# Replacements in a nanobody against a Mucilaginibacter T9SS sorting domain protein

The target is a T9SS type A sorting domain-containing protein from a Mucilaginibacter species, or possibly one domain of that protein.

Target sequence: EREALPPYQLLTFTGQKITSGVQLNWVASNAGTYTGFVLEKEGADNTFSPIYTTQSNNSSKYGFVDNNPVIGNNIYRLAQNDINGNITYSSLITIGYNNVSSNGYFSVYPNPSKSIINVLVNSTTANNANYTADIYNASGVLMDHRLLSTYTWTEDVSSYKEGVYIIALKNTNGDGLEMEKFIKIK

Starting nanobody: QVQLVESGGGLVQAGGSLRLSCAASGFTIGNYATHWYRQAPGKEREWVAAISGGGGSTHYADSVKGRFTISRDNAKNTVYLQMNSLKPEDTAVYYCNVEVLTASLTLTSYWGQGTQVTVSS

Predicted complex (target, then binder):
């Protein structure tokens, strides 16, 4: 049996918001089949750049804290180098981040927006209950009403006229939790 | 003074109909979104329906879709909830809620005091 090694593989690649940033962890099978990893992060220009490089070791577990997250989506991938010099990329993971350490704030981005907005809800707010999201234009017209339970969601606003919009997140019983504004351009 | 007054509640047999009214004073209701909520005994208040300001687009909870219709009469400064095919589980106090956008572009919520709807089997 010349080279029927078990396929090496990335078993897990995860991230989570913590107080100091985004904690990233991954587990890979037997280090003997790969030489190292490069953790990459998508920048504002939608290209990936390395933020952490490590060699394989006897441990199957790896970790890194991104202490410089952006407000909003932080998108990461893992480049895995094998012993033959080939590079394999993981699927992307997306980790929402905001500066709020407690209570029910949320963020809207990009702001200004052309075609989409992303809403990042503080994990305390999203974890405890379903919520409703209402989007209003500056005249008070209700543009959308949604029942949600996730940390993040995306709204297609390409058909919205230019102007200021308000997003209100509420408990399902109608009590206001928080509101944010965004600007729609072209 | 901003004020919302609900009316039109009452006792009705299952399968019957009621029309609730939310009359506004102190502002033009048609400029803003109006929501209906309801609270059954021992339960959390839940959203029922909404009508937007301006063009008047409407939205409904799944539990009432097809049976309830929200509408507005701008001349009377009033939003209505037409409730058809009523079921005992529709028994609740119904509340009108208006989201008023201030000049500083913040939302201020106003609530009525509620009107009781009771549906007997």
């Amino acid at each position: 049996e010349r080279e029927a090694l078990p396929p090496y593989q990335l078993l897990t690649f995860t991230g989570q918001k913590i107080t100091s940033g985004v904690q990233l962890n991954w587990v890979a099978s037997n280090a003997g089949t790969y030489t190292g990893f490069v953790l990459e992060k998508e920048g504002a220009d939608n290209t990936f750049s390395p933020i952490y490089t490590t060699q394989s070791n006897n441990s199957s577990k790896y970790g890194f804290v991104d202490n410089n997250p952006v407000i909003g989506n932080n998108i990461y991938r893992l480049a895995q180098n094998d012993i033959n010099g080939n590079i394999t990329y993981s699927s992307l993971i997306t980790i929402g981040y905001n500066n709020v350490s407690s209570n029910g704030y949320f963020s809207v981005y990009p702001n200004p927006s052309k075609s989409i907005i992303n809403v990042l809800v503080n994990s305390t707010t999203a974890n405890n209950a379903n919520y409703t999201a209402d989007i209003y234009n500056a005249s008070g017209v209700l543009m959308d009403h949604r029942l949600l339970s996730t940390y993040t969601w995306t709204e297609d606003v390409s058909s919205y006229k230019e102007g200021v919009y308000i997003i209100a997140l509420k408990n399902t019983n109608g009590d206001g939790l928080e509101m944010e504004k965004f600007i729609k351009i072209k | 003074q901003v004020q919302l007054v609900e009316s039109g509640g009452g006792l009705v047999q299952a399968g019957g109909s009621l029309r609730l009214s939310c009359a506004a004073s102190g502002f033009t209701i048609g400029n803003y979104a109006t929501h209906w909520y309801r609270q059954a005994p021992g339960k959390e208040r839940e959203w029922v329906a909404a009508i937007s300001g301006g063009g008047g687009s409407t939205h409904y909870a799944d539990s009432v879709k097809g049976r309830f219709t929200i509408s507005r009469d701008n001349a009377k400064n009033t939003v209505y909830l037409q409730m058809n095919s009523l079921k005992p589980e529709d028994t609740a106090v119904y509340y009108c809620n208006v989201e008023v956008l201030t000049a500083s572009l913040t939302l201020t919520s106003y609530w009525g005091q509620g009107t009781q709807v009771t549906v007997s089997s």

The starting site spans strands and loops, with target Y136, L142, I166 and M179 offering largely nonpolar surface and K170 and D175 supplying charge. Numbering is sequential along each chain, not by an antibody scheme. All structures and binding effects here are computed, so experiments might show something different.

## Y to F at position 32 and L to H at position 101

Binder Y32 in CDR1 grazes target G140, while L101 in CDR3 rests against target A138 and S139. Given these replacements, the model expects greatly diminished binding.

No reliable pose emerges. Histidine may be too polar for leucine's place, but its effect cannot be separated from the loss of the tyrosine hydroxyl.

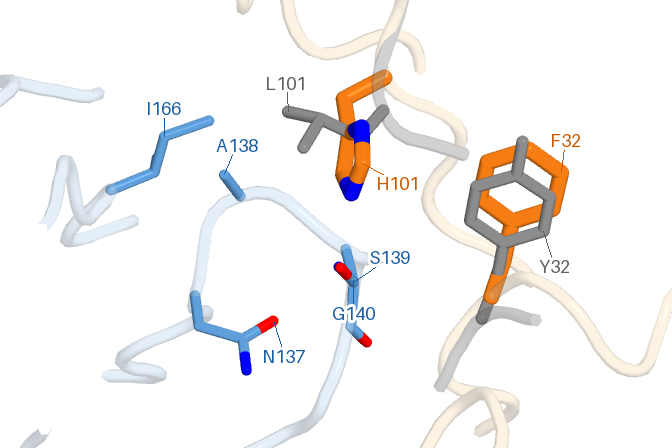
Positions 101 (L to H) and 32 (Y to F) near target A138, S139 and G140, with old side chains gray, new ones orange and target residues blue. In every panel, a dashed line is a polar contact in that particular model; only those that persist from model to model count as bonds in the text.

## A to D at position 33 and S to F at position 57

Binder A33 in CDR1 lies against target Y136, and S57 in CDR2 brushes target L142. With both replaced, predicted binding is sharply diminished.

The candidate's placement is uncertain. Burying a carboxylate beside an aromatic ring could be costly, though the bulky phenylalanine may also contribute.

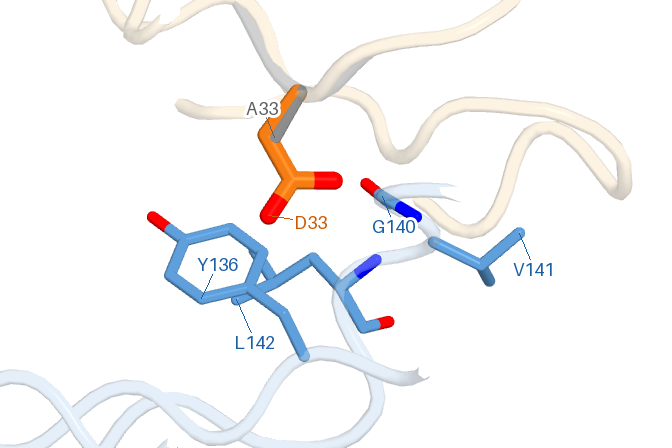
A to D at position 33, overlaid on the parent pose, with target Y136 and L142.

## L to Y at position 107

Binder L107 in CDR3 nestles among target Y136, I166 and M179. What this replacement does, basically, is reduce predicted binding severely.

The model cannot settle on a complex. A rigid ring with a polar tip probably fits this patch less well than leucine.

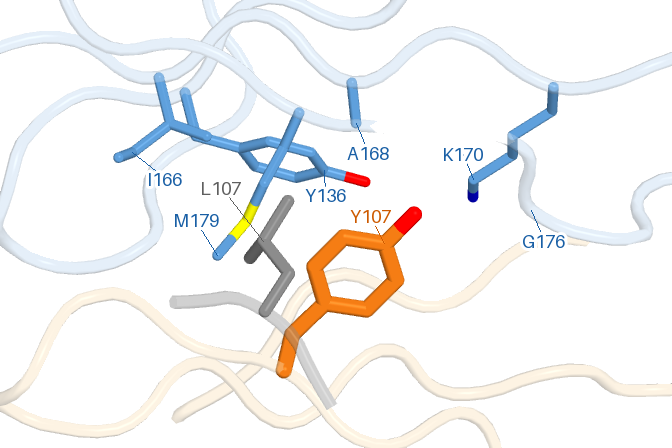
L to Y at position 107, with target Y136, I166 and M179.

## E to W at position 99

Binder E99 in CDR3 contacts target Y136 and forms a salt bridge with target K170. According to the prediction, the candidate binds far worse than the parent sequence.

Its contacts are unresolved, but tryptophan cannot keep the salt bridge and may crowd the site.

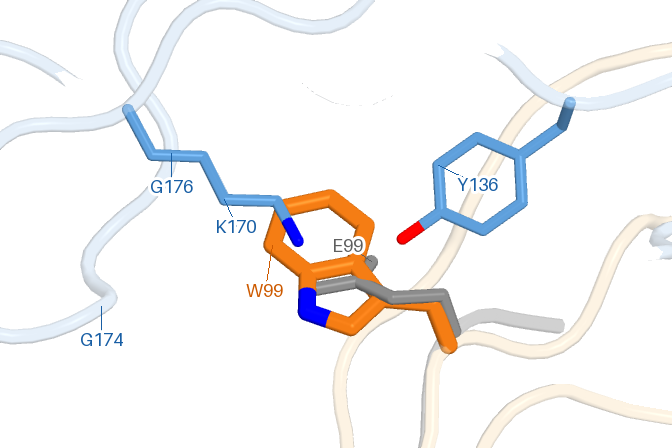
E to W at position 99, with target Y136 and K170.

## S to D at position 52 and L to N at position 105

Binder S52 in CDR2 meets target V141 and L142, while L105 in CDR3 skims target A138, V164, I166 and K181. If both replacements are made, the target is expected to find the nanobody a much looser partner.

There is no dependable structure to inspect. Both changes add polarity beside nonpolar residues, so either could be responsible.

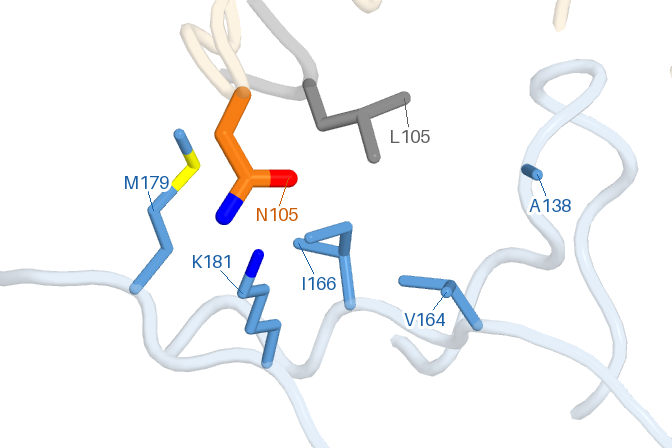
L to N at position 105, with target V164, I166 and K181.

## L to P at position 101 and L to R at position 105

Binder L101 contacts target A138 and S139, and L105 lightly touches the patch around target I166 and K181. The computed consequence is greatly weakened binding.

The binding mode is unclear. Proline may distort CDR3, and arginine may be repelled by target K181.

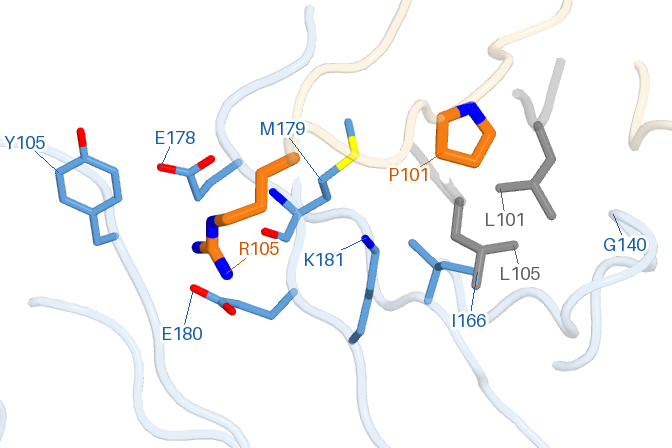
Positions 105 (L to R) and 101 (L to P), overlaid on the parent pose, with target I166, M179 and K181.

## L to E at position 101 and L to W at position 105

The same binder leucines, beside target S139 and I166 respectively, now receive an acid and a large aromatic. Given this pair, the model expects much diminished binding.

No convincing arrangement appears. Stripping water from glutamate or making room for tryptophan could each carry a penalty.

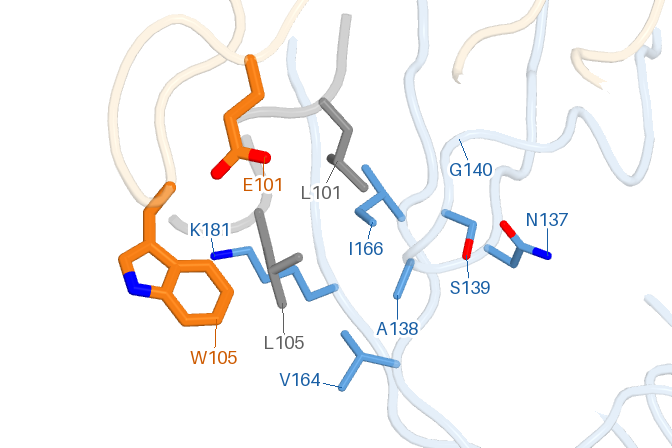
Positions 105 (L to W) and 101 (L to E), overlaid on the parent pose, with target A138, S139 and I166.

## G to M at position 53 and L to D at position 101

Binder G53 in CDR2 just reaches target G140, V141 and L142, while L101 leans on target A138 and S139. In the double mutant, modelled binding is strongly diminished.

The pose is again uncertain. Every candidate lacking L101 has fared badly, which suggests that leucine matters, although none changes it alone.

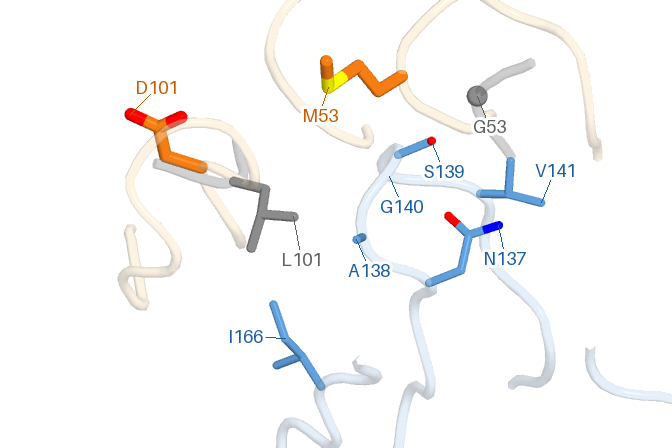
Positions 101 (L to D) and 53 (G to M), with target A138, S139 and V141.

## G to P at position 53 and E to P at position 99

Binder G53 borders the target loop at V141, and E99 pairs with target K170. What the two prolines do is cut predicted binding steeply.

The model offers no trustworthy complex. Backbone strain in either loop and the missing salt bridge are plausible causes.

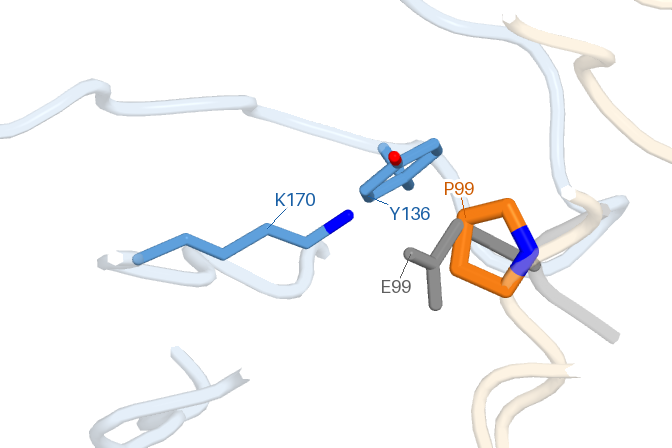
E to P at position 99, overlaid on the parent pose, with target Y136 and K170.

## L to H at position 105

Binder L105 makes only glancing contact with target A138, V164, I166 and K181. According to the prediction, this candidate binds worse than the parent sequence.

Histidine cannot be placed reliably. This single replacement suggests that even a lightly engaged leucine can be useful beside nonpolar surface.

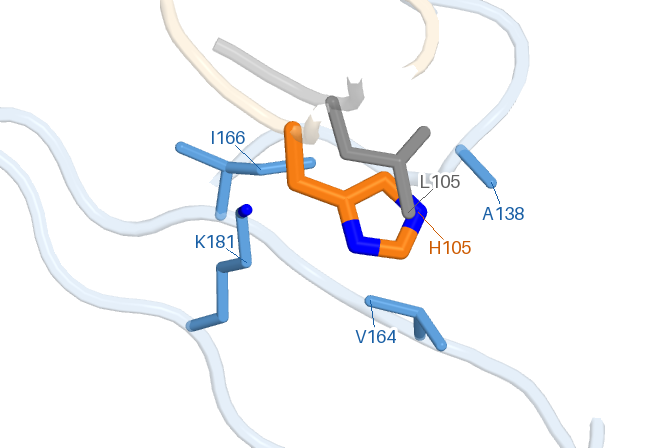
L to H at position 105, overlaid on the parent pose, with target V164, I166 and K181.

## G to F at position 53

Binder G53 sits at the fringe of target G140, V141 and L142. If phenylalanine is engineered here, the target is predicted to find the nanobody a looser partner.

The geometry is unresolved, but CDR2 may need glycine's small size or flexibility. The starting design remains the parent sequence.

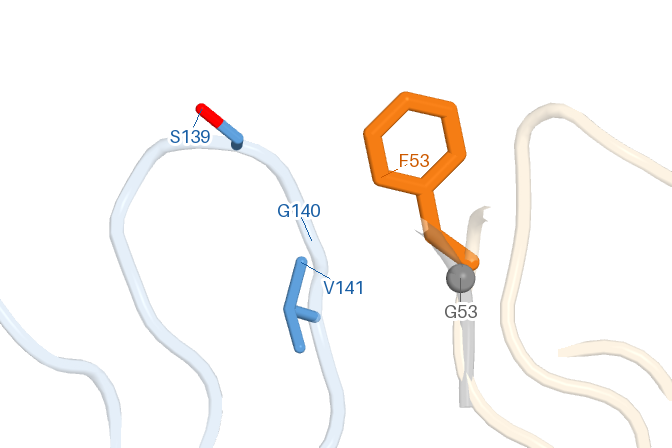
G to F at position 53, with target S139, G140 and V141.

## G to I at position 26 and T to F at position 108

Neither binder G26 in CDR1 nor T108 in CDR3 touches the target consistently. The predicted consequence of replacing them is greatly strengthened binding, and this candidate becomes the parent sequence.

Binder F108 lies against target G43, A44 and V70, and the pose shifts. Binder V100 reaches target A44, while L101 leaves target A138. Binder E99 gives up its packing against target Y136 and takes over from H35 in hydrogen bonding to it, though this brings E99 near the like charge of target D134.

The ring's new nonpolar contact is the likeliest explanation, since I26 finds no steady partner, but neither replacement is tested alone.

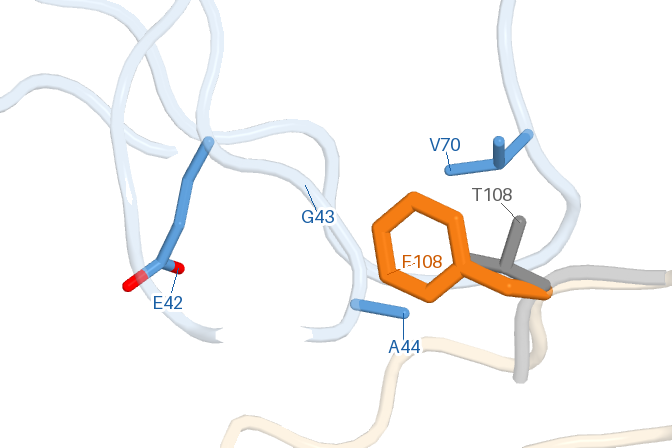
T to F at position 108, with the old binder overlaid on the new pose beside target G43, A44 and V70.

## L to P at position 107

In the shifted pose, binder L107 contacts target M179 and shares a backbone hydrogen bond with target I71. Given proline here, the model expects severely diminished binding.

No credible pose results. Proline lacks an amide hydrogen and restricts the backbone, so it may disrupt that pairing.

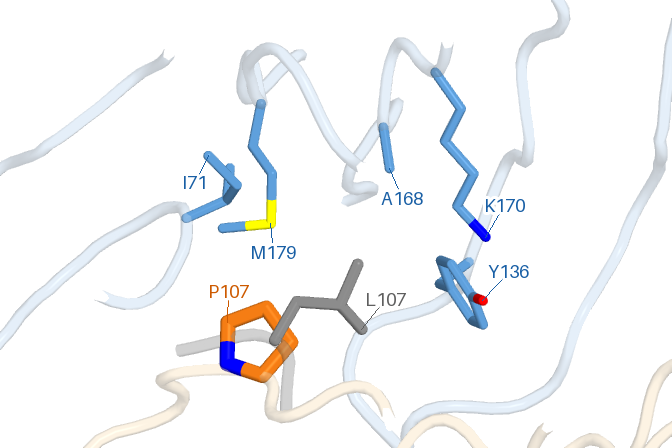
L to P at position 107, overlaid on the parent pose, with target I71 and M179.

## L to F at position 107

Binder L107 again starts out bonded to target I71 and touching target M179. In this mutant, computed binding is diminished.

F107 keeps the backbone bond and contacts target I71, Y136, A168 and M179, while binder L101 loses contact with target G140. The broader contact does not explain the decline. As with tyrosine, a ring may disturb the fit of the surrounding loop.

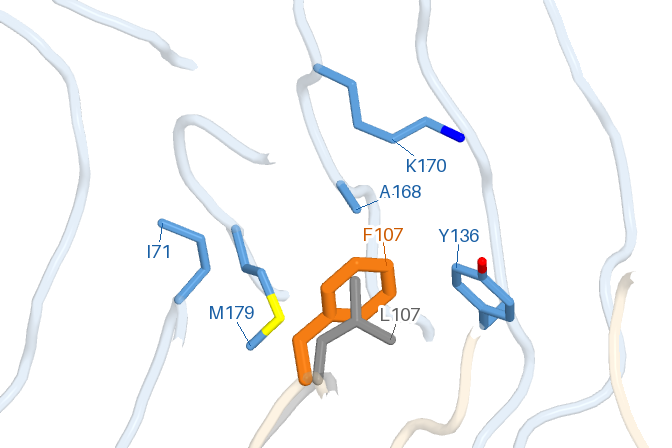
L to F at position 107, with target I71, Y136, A168 and M179.

## T to R at position 102

Binder T102 in CDR3 rests on target A44. What arginine does, basically, is boost predicted binding, and it is carried forward.

R102 forms a salt bridge with target E42 and hydrogen bonds to target N46 and the G43 backbone. Binder L105, T106 and Y110 gain contacts with target K181, G72 and A44 respectively, while the backbones of S104 and L105 lose bonds to target N73. Arginine's reach and hydrogen bond donors probably suit this acidic stretch.

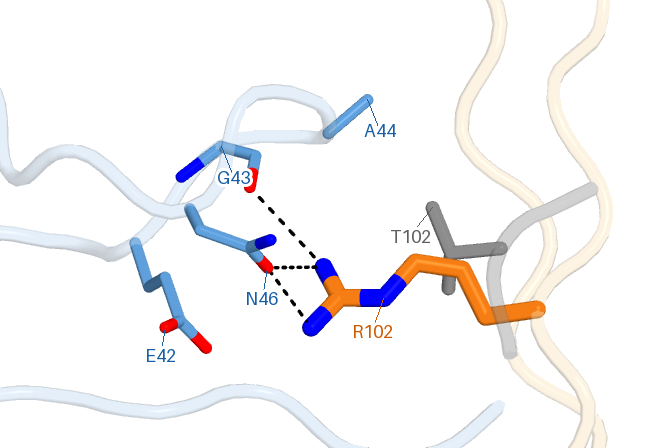
T to R at position 102, with target E42, G43, A44 and N46.

## A to V at position 33

Binder A33 now contacts target L142. According to the prediction, the valine candidate binds better than the parent sequence, which it replaces.

V33 touches both target Y136 and L142. Binder S52 trades packing against target L142 for a hydrogen bond to its backbone, which binder H59 also bonds. In the binder framework, E44 gains a hydrogen bond to target T172. A modestly larger nonpolar side chain seems to fill a gap that aspartate, tried earlier in a pair, would suit poorly.

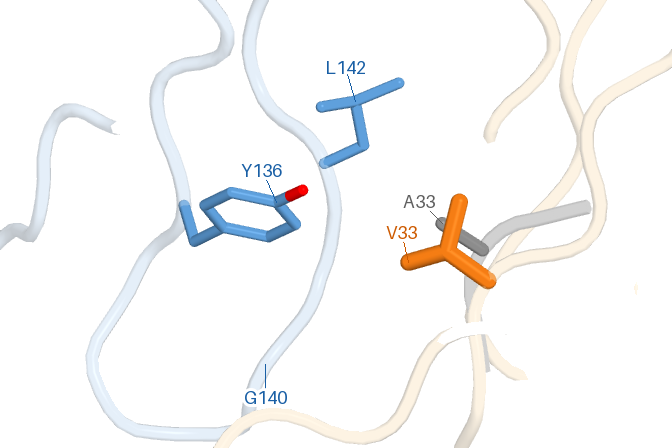
A to V at position 33, with target Y136, G140 and L142.

## F to D at position 108

Binder F108 covers target G43, A44 and V70. If aspartate is introduced, the target is expected to find the nanobody a far looser partner.

D108 makes no lasting contact, and the pose moves. Binder V2, T28 and Y32 find contacts along target residues 44 to 46, but Y37, R45 and V100 lose theirs with target N173, D175 and A44 respectively. Neither threonine nor aspartate engages this patch, supporting the inference that the ring anchors the pose.

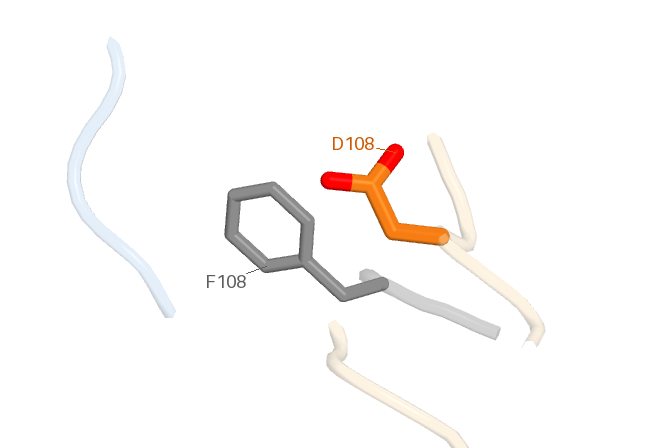
F to D at position 108, with the old binder overlaid on the new pose and no target residue close enough to draw.

## R to L at position 102

In the current parent sequence, binder R102 lies against target A44 and hydrogen bonds to its backbone. The modelled consequence of leucine is weakened binding.

L102 has no steady partner, and binder E44 loses its bond to target T172. Arginine's advantage over both leucine and threonine may come from long-reaching hydrogen bonds, since its earlier salt bridge does not persist.

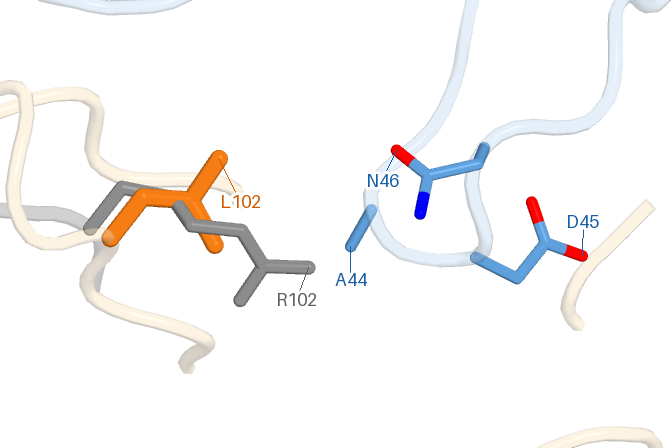
R to L at position 102, with target A44, D45 and N46.

## The resulting design and the target's preferences

The best design carries G to I at position 26, A to V at position 33, T to R at position 102 and T to F at position 108. It is predicted to bind far better than the start, with a confidently modelled interface.

Final sequence: QVQLVESGGGLVQAGGSLRLSCAASIFTIGNYVTHWYRQAPGKEREWVAAISGGGGSTHYADSVKGRFTISRDNAKNTVYLQMNSLKPEDTAVYYCNVEVLRASLTLFSYWGQGTQVTVSS

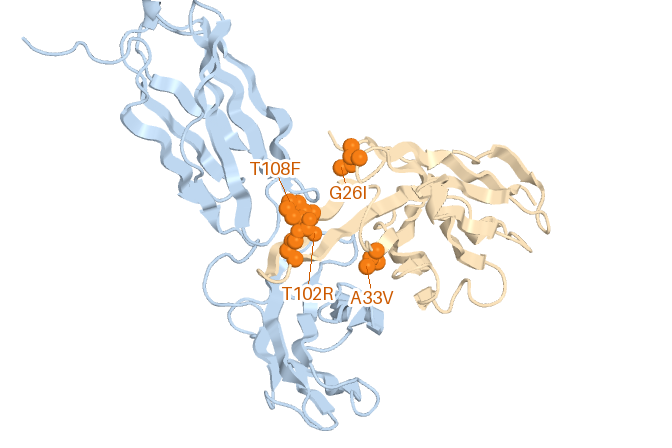
The whole final complex, with the target pale blue, the binder pale orange and side chains that differ from the start as orange spheres.

The predictions favor a CDR3 that engages two patches. Around target A44, they prefer phenylalanine at binder position 108 and a long hydrogen bond donor, arginine, at 102. Across target Y136, I166 and M179, they favor keeping binder leucines 101, 105 and 107, with the backbone of 107 paired to target I71 and an acid at 99 facing target K170.

Elsewhere on the binder, they favor a compact nonpolar valine at 33 and glycine at 53. Binder S52, S57 and H59 bond to the target L142 backbone, and framework Y37, R45 and W111 hold target residues 173 to 175. Any contribution from binder I26 remains unestablished.

The predictions disfavor aromatic rings at 53, 99 and 107, proline at 107, histidine at 105, leucine at 102 and aspartate at 108. Acids at 33, 52 and 101 also look unfavorable, though that evidence comes only from paired replacements.